The surface this antibody covers is a mixed one. A helix offers greasy side chains with basic ones scattered among them, a loop rich in proline, glycine and alanine runs alongside, and the strands next to it add a few polar and aromatic positions. A binder here has to fill a nonpolar groove while coping with charge around its rim. The target is a DUF4019 domain-containing protein from Bacteria, and the binder is an antibody Fv with a heavy and a light chain. Nothing below was tested at the bench: the structures and the effects on binding all come from a model.

Target sequence: MNEHDGQVDEARAAAEAWLAWVDRGDAHEAWRRASELFRRMVSEEKWRESLERAQLPVGRAVSRTFRSGTYTTELPGAPDGEYVVLEYATTFERKRNGVETVTMQREADGEWRLSGYYIR

Starting antibody, heavy and light chains: VH: QVQLVESGGGSVQPGRSLRLSCEASGFTSRYSIMHWVRQPPGKGLEWVSSILSRYDIIAYADSVKGRFTISRDNARNSLYLQMNSLRLEDTAFYYCAKDAYRKSRRRKIYSYWGQGTLVTVSS VL: QSVLTQPPSASGTPGQRVTISCSGSSSNFEYYLLYWYQQLPGTAPKLLIYRNDNRPSGVPDRFSGSRSGTSASLAISGLRSEDEADYYCAAYNGIFTGEYVFGTGTKVTVL

Residue numbers simply count along each chain as shown, so they won't match the usual antibody numbering schemes. Each round was built on the parent sequence, meaning the best design up to that point.

The first round made one change, heavy Arg54 to Gly, in CDR-H2. The arginine sat at the edge of the interface and made only slight contact with the target's Thr70. Shown here is this binder carrying heavy Arg54 to Gly, which is predicted to roughly match the parent sequence in binding the target, so the parent stayed as it was. The glycine grazed the target's Glu87 and Arg120 instead. Probably little changed because the arginine had so little contact to lose.

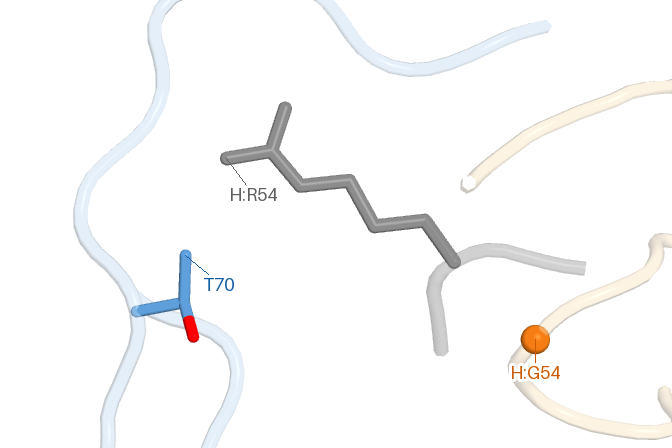
Heavy Arg54 to Gly, old side chain in gray and new one in orange, with the target's Thr70 in blue. These views use one predicted model apiece and draw its polar contacts as dashes; only those that persist from model to model count as bonds in the text.

Next came light Phe96 to Lys, in CDR-L3. The phenylalanine lay against the target's Leu37, Phe38, Met41, Ala78 and Ser115, and its backbone hydrogen-bonded to Tyr118. The variant's predicted affinity for the target decreased sharply, and the change was dropped. The model could not settle on a trustworthy placement for the lysine variant, so there are no new contacts to read. The likely problem is a positive charge placed in a mostly nonpolar site, with the target's own Lys46 nearby.

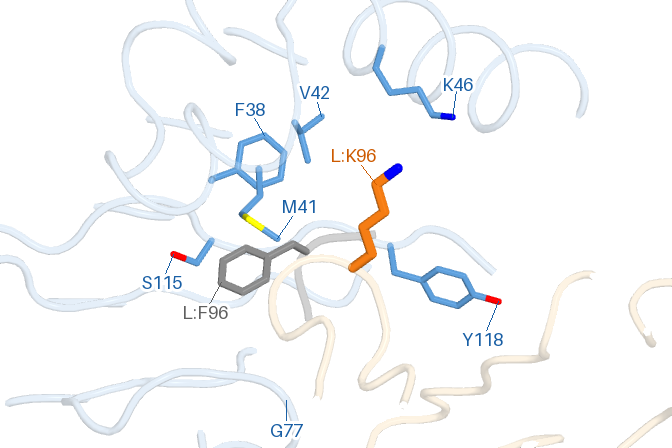
Light Phe96 to Lys, with the target's Phe38, Met41, Val42, Lys46, Gly77, Ser115 and Tyr118.

The same position was then given a nonpolar replacement, light Phe96 to Leu. The old contacts were those just described. Change: light Phe96 to Leu. Predicted effect on the binder's hold on the target: looser, though not as drastically as with lysine. The parent sequence was kept. Again no reliable placement emerged. Leucine is greasy but smaller and has no ring, which suggests that being nonpolar is not enough here.

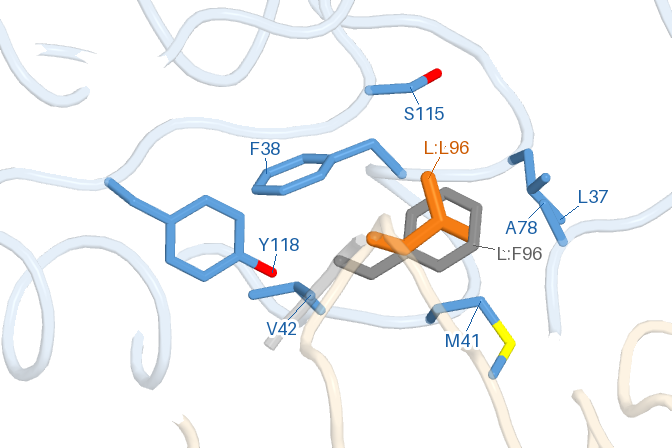
Light Phe96 to Leu, with the target's Leu37, Phe38, Met41, Val42, Ala78, Ser115 and Tyr118.

The following round combined three changes: heavy Asp56 to Gly in CDR-H2, and light Tyr32 to Phe in CDR-L1 and Asp53 to Asn in CDR-L2. Heavy Asp56 formed a salt bridge with the target's Arg120, along with a backbone hydrogen bond. Light Tyr32 rested on Met41, and light Asp53 had no lasting contact. Together, the three changes are predicted to boost affinity for the target, and all three were carried into the new parent sequence. Heavy Gly56 kept only a trace of contact with Arg120, light Phe32 still covered Met41, and light Asn53 remained free of the target. Heavy Arg107 also lost its salt bridge with Asp80, and light Phe96 its backbone hydrogen bond to Tyr118. So the listed contacts mostly shrank, and they don't explain the gain. Nor can it be assigned to any one of the three.

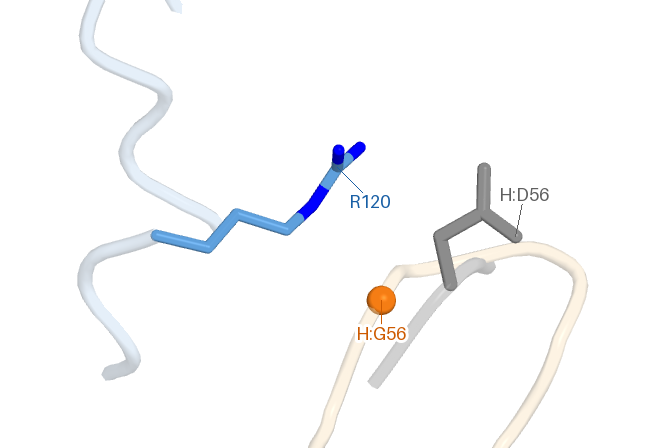
Heavy Asp56 to Gly, one of the three changes made together, with the target's Arg120.

Light position 96 came up again with Phe96 to Tyr. In the new parent, the phenylalanine touched the target's Leu37, Phe38, Met41, Pro79 and Ser115. Shown here is this binder carrying light Phe96 to Tyr, which is expected to bind the target about as well as the parent sequence; the parent was retained. The tyrosine held on to Leu37, Phe38, Met41 and Ser115 and swapped Pro79 for Ala78. Light Asn28 picked up a hydrogen bond to the backbone of Arg40, while light Ile95 let go of Tyr83. Tyrosine keeps the aromatic ring, which may be why it was tolerated.

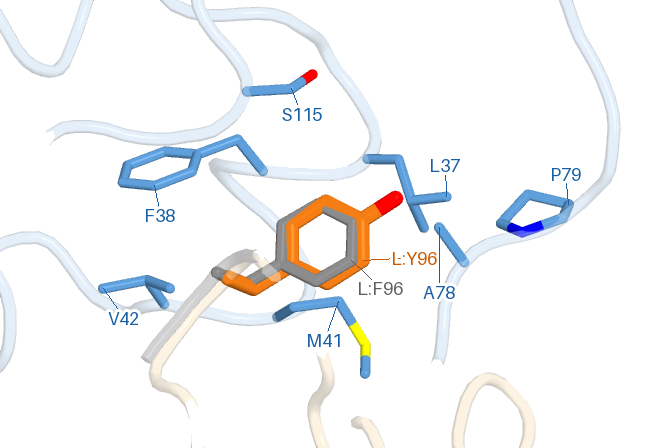
Light Phe96 to Tyr, with the target's Leu37, Phe38, Met41, Val42, Ala78, Pro79 and Ser115.

One residue along, the next change was light Ile95 to Leu, also in CDR-L3. The isoleucine was packed among the target's Leu75, Ala78, Tyr83 and Ser115, with a backbone hydrogen bond to Tyr118. The variant's computed affinity for the target decreased by a large margin, and the parent sequence stood. The model found no dependable placement for the leucine. The two side chains are equally greasy and equal in size, so the difference in branching is the likeliest culprit, which would point to a site that is fussy about shape.

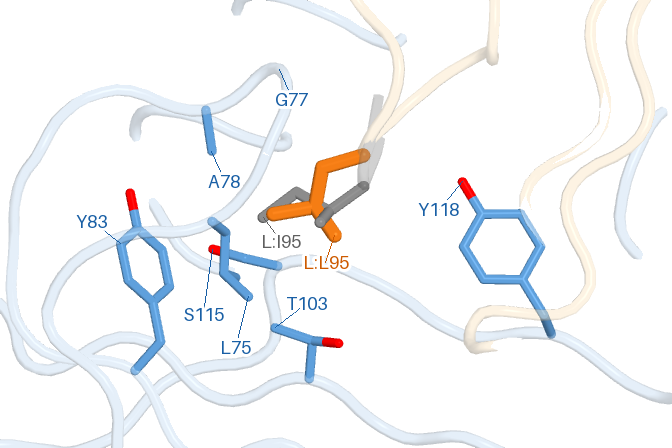
Light Ile95 to Leu, with the target's Leu75, Gly77, Ala78, Tyr83, Thr103, Ser115 and Tyr118.

Attention then moved to CDR-H3 with heavy Arg105 to Ile. The arginine came only lightly near the target's Glu74. Change: heavy Arg105 to Ile. Predicted effect on the binder's hold on the target: neither clearly tighter nor looser, so the parent sequence didn't move. The isoleucine had no lasting contact, but heavy Arg107 regained a salt bridge with Asp80. That new ion pair may have offset whatever the lost arginine had contributed.

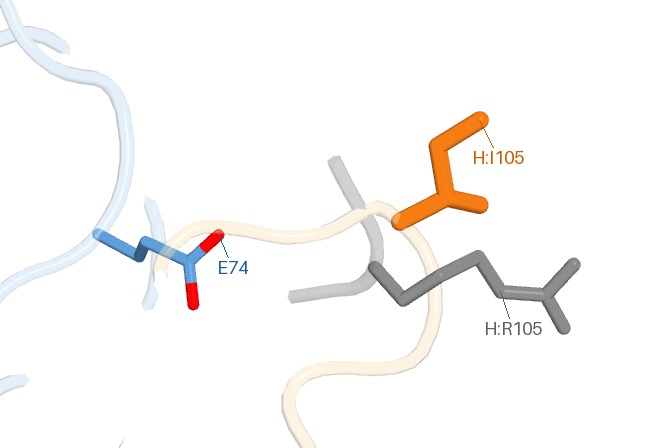
Heavy Arg105 to Ile, with the target's Glu74.

In CDR-H1, the change was heavy Ile33 to Val. The isoleucine rested against the target's Pro76. This mutation is predicted to boost affinity for the target, and it joined the parent sequence. The valine still covered Pro76, while light Phe96 lost its contact with Ser115. Valine is a slightly smaller greasy side chain, so it suits a proline just as well, but the contacts don't show why it should do better.

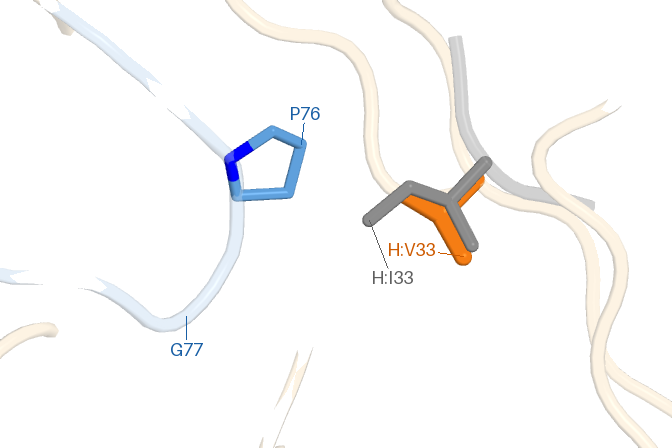
Heavy Ile33 to Val, with the target's Pro76 and Gly77.

Then it was back to light 96, with Phe96 to Met. The phenylalanine now covered the target's Leu37, Phe38, Met41 and Ala78. Shown here is this binder carrying light Phe96 to Met, which is predicted to fall far below the parent sequence in binding the target. It was not kept. The methionine stayed on Leu37 and Phe38 and reached Ser115, but gave up Met41 and Ala78. Nearby, light Tyr92 gained Gly77 and light Ile95 lost Ser115. As with leucine, a flat ring had been replaced by a greasy chain, which probably filled the site less well.

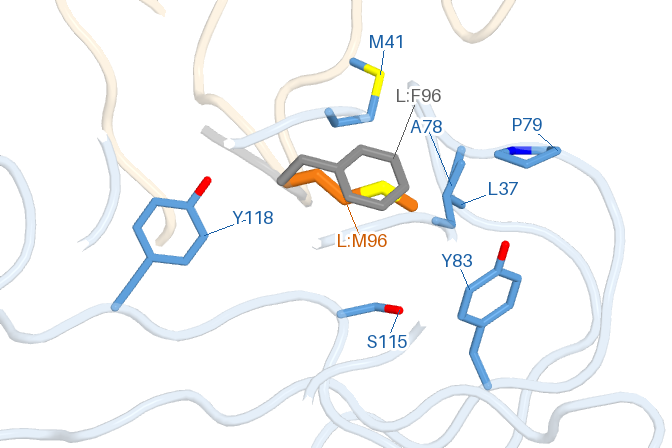
Light Phe96 to Met, with the target's Leu37, Met41, Ala78, Pro79, Tyr83, Ser115 and Tyr118.

A larger ring was the next change at that spot, light Phe96 to Trp, starting from the same four contacts. The variant's modelled affinity for the target decreased heavily, and the parent sequence was unchanged. On paper the tryptophan touched more: Leu37, Phe38, Met41, Val42, Gly77 and Ala78, plus hydrogen bonds to the backbone of Ser115 and to Tyr118. Light Leu33 also gained Gly77. But light Ile95 lost Ala78 and Tyr83, and light Glu99 lost its salt bridge with Lys46. The extra bulk may have pushed those neighbors out of place.

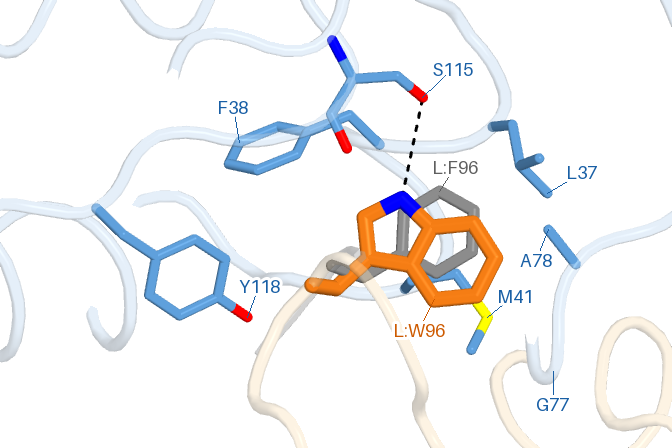
Light Phe96 to Trp, with the target's Leu37, Phe38, Met41, Gly77, Ala78, Ser115 and Tyr118.

On the heavy chain, CDR-H2 was altered by Tyr55 to Arg. The tyrosine lay on the target's Leu75 and Val85. Change: heavy Tyr55 to Arg. Predicted effect on the binder's hold on the target: much looser, and the parent sequence remained. No placement could be trusted for the arginine variant. A charged side chain is a poor substitute for an aromatic one over leucine and valine, which is the probable reason.

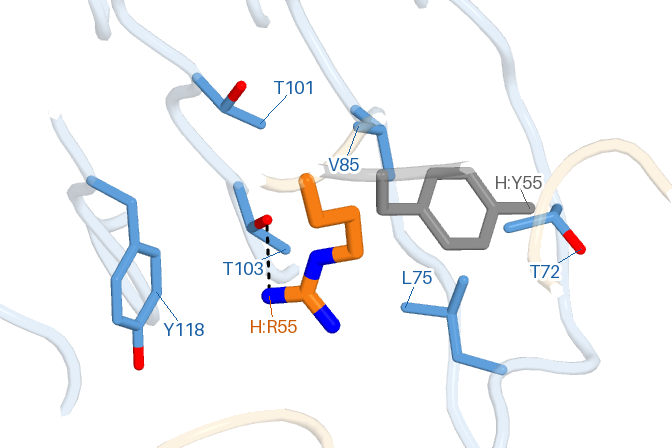
Heavy Tyr55 to Arg, with the target's Thr72, Leu75, Val85, Thr101, Thr103 and Tyr118.

The next change, light Pro56 to Leu in CDR-L2, was at a position with no lasting contact with the target. The mutation is predicted to boost affinity for the target, and it entered the parent sequence. The leucine didn't touch the target either. What did appear was a pair of salt bridges from heavy Arg105 to Glu74 and Asp80. Those could help, but how a change at light 56 would bring them about is not clear from the contacts.

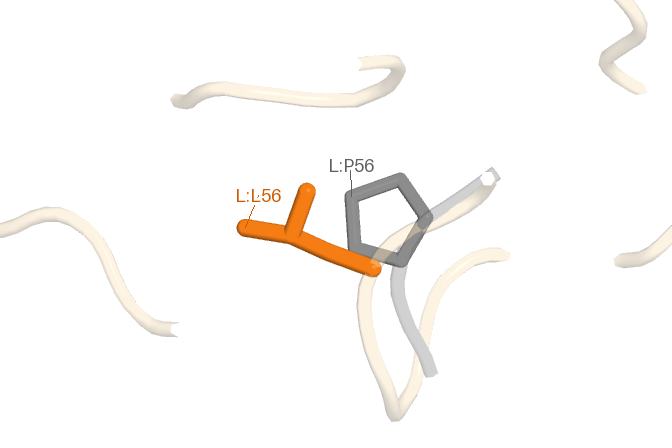
Light Pro56 to Leu, where no target residue is close enough to be drawn.

CDR-L3 was changed once more, this time by light Asn93 to Leu. The asparagine sat against the target's Met41. Shown here is this binder carrying light Asn93 to Leu, which is predicted to outperform the parent sequence by a wide margin in binding the target, and it became the new parent. The leucine covered the same methionine, and light Ile95 added a contact with Pro76. A greasy side chain probably suits Met41 better than a polar one.

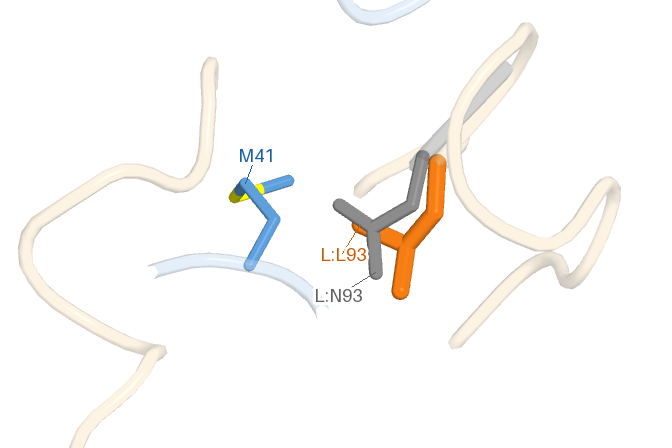
Light Asn93 to Leu, with the target's Met41.

Light Arg51 to Val, in CDR-L2, followed. The arginine's side chain hydrogen-bonded to the backbone of the target's Ala78. The variant's predicted affinity for the target decreased, and the parent sequence held. The valine had no lasting contact. Heavy Arg54 gained a salt bridge with Glu87, heavy Tyr55 touched Pro76 and light Leu33 touched Gly77, but these evidently didn't compensate. Valine's short, nonpolar side chain can't replace that hydrogen bond, which is the likely cost.

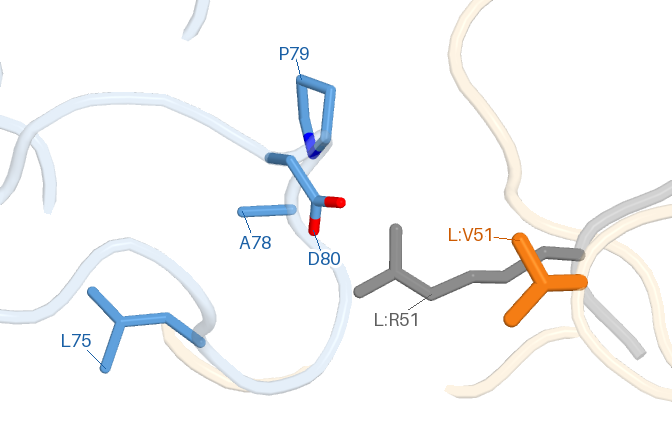
Light Arg51 to Val, with the target's Leu75, Ala78, Pro79 and Asp80.

The best design overall was therefore the parent from the light Asn93 to Leu round. It carries heavy Ile33 to Val and Asp56 to Gly, and light Tyr32 to Phe, Asp53 to Asn, Pro56 to Leu and Asn93 to Leu. It is predicted to bind far better than the starting antibody.

Final antibody, heavy and light chains: VH: QVQLVESGGGSVQPGRSLRLSCEASGFTSRYSVMHWVRQPPGKGLEWVSSILSRYGIIAYADSVKGRFTISRDNARNSLYLQMNSLRLEDTAFYYCAKDAYRKSRRRKIYSYWGQGTLVTVSS VL: QSVLTQPPSASGTPGQRVTISCSGSSSNFEYFLLYWYQQLPGTAPKLLIYRNNNRLSGVPDRFSGSRSGTSASLAISGLRSEDEADYYCAAYLGIFTGEYVFGTGTKVTVL

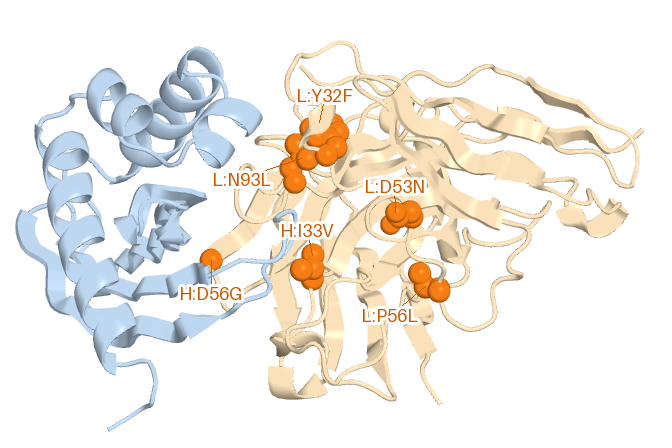
The whole final complex, target in pale blue and binder in pale orange, with the side chains that differ from the start as orange spheres.

So what does this target want? Above all, the predictions favor a phenylalanine-sized aromatic ring at light 96, set against Leu37, Phe38, Met41 and Ala78. Tyrosine was about as good there, while lysine, leucine, methionine and tryptophan all lost ground. Beside it, keep isoleucine at light 95, since even leucine was predicted to be much worse. A greasy side chain at light 93 is favored over Met41, and heavy 33 does well with a small one such as valine against Pro76. Keep heavy Tyr55 over Leu75 and Val85 rather than putting a charge there, and keep light Arg51 for its hydrogen bond to the loop backbone.

The rim is more forgiving. Heavy 54 and 105 each accepted a change at little predicted cost, although Arg105 pairs with Asp80 in the final model. The salt bridge from heavy Asp56 to Arg120 looked dispensable, but only alongside two other changes, so treat that one as a hint. Finally, don't judge a design by counting contacts: the tryptophan at light 96 touched more of the target and was still predicted to bind far worse.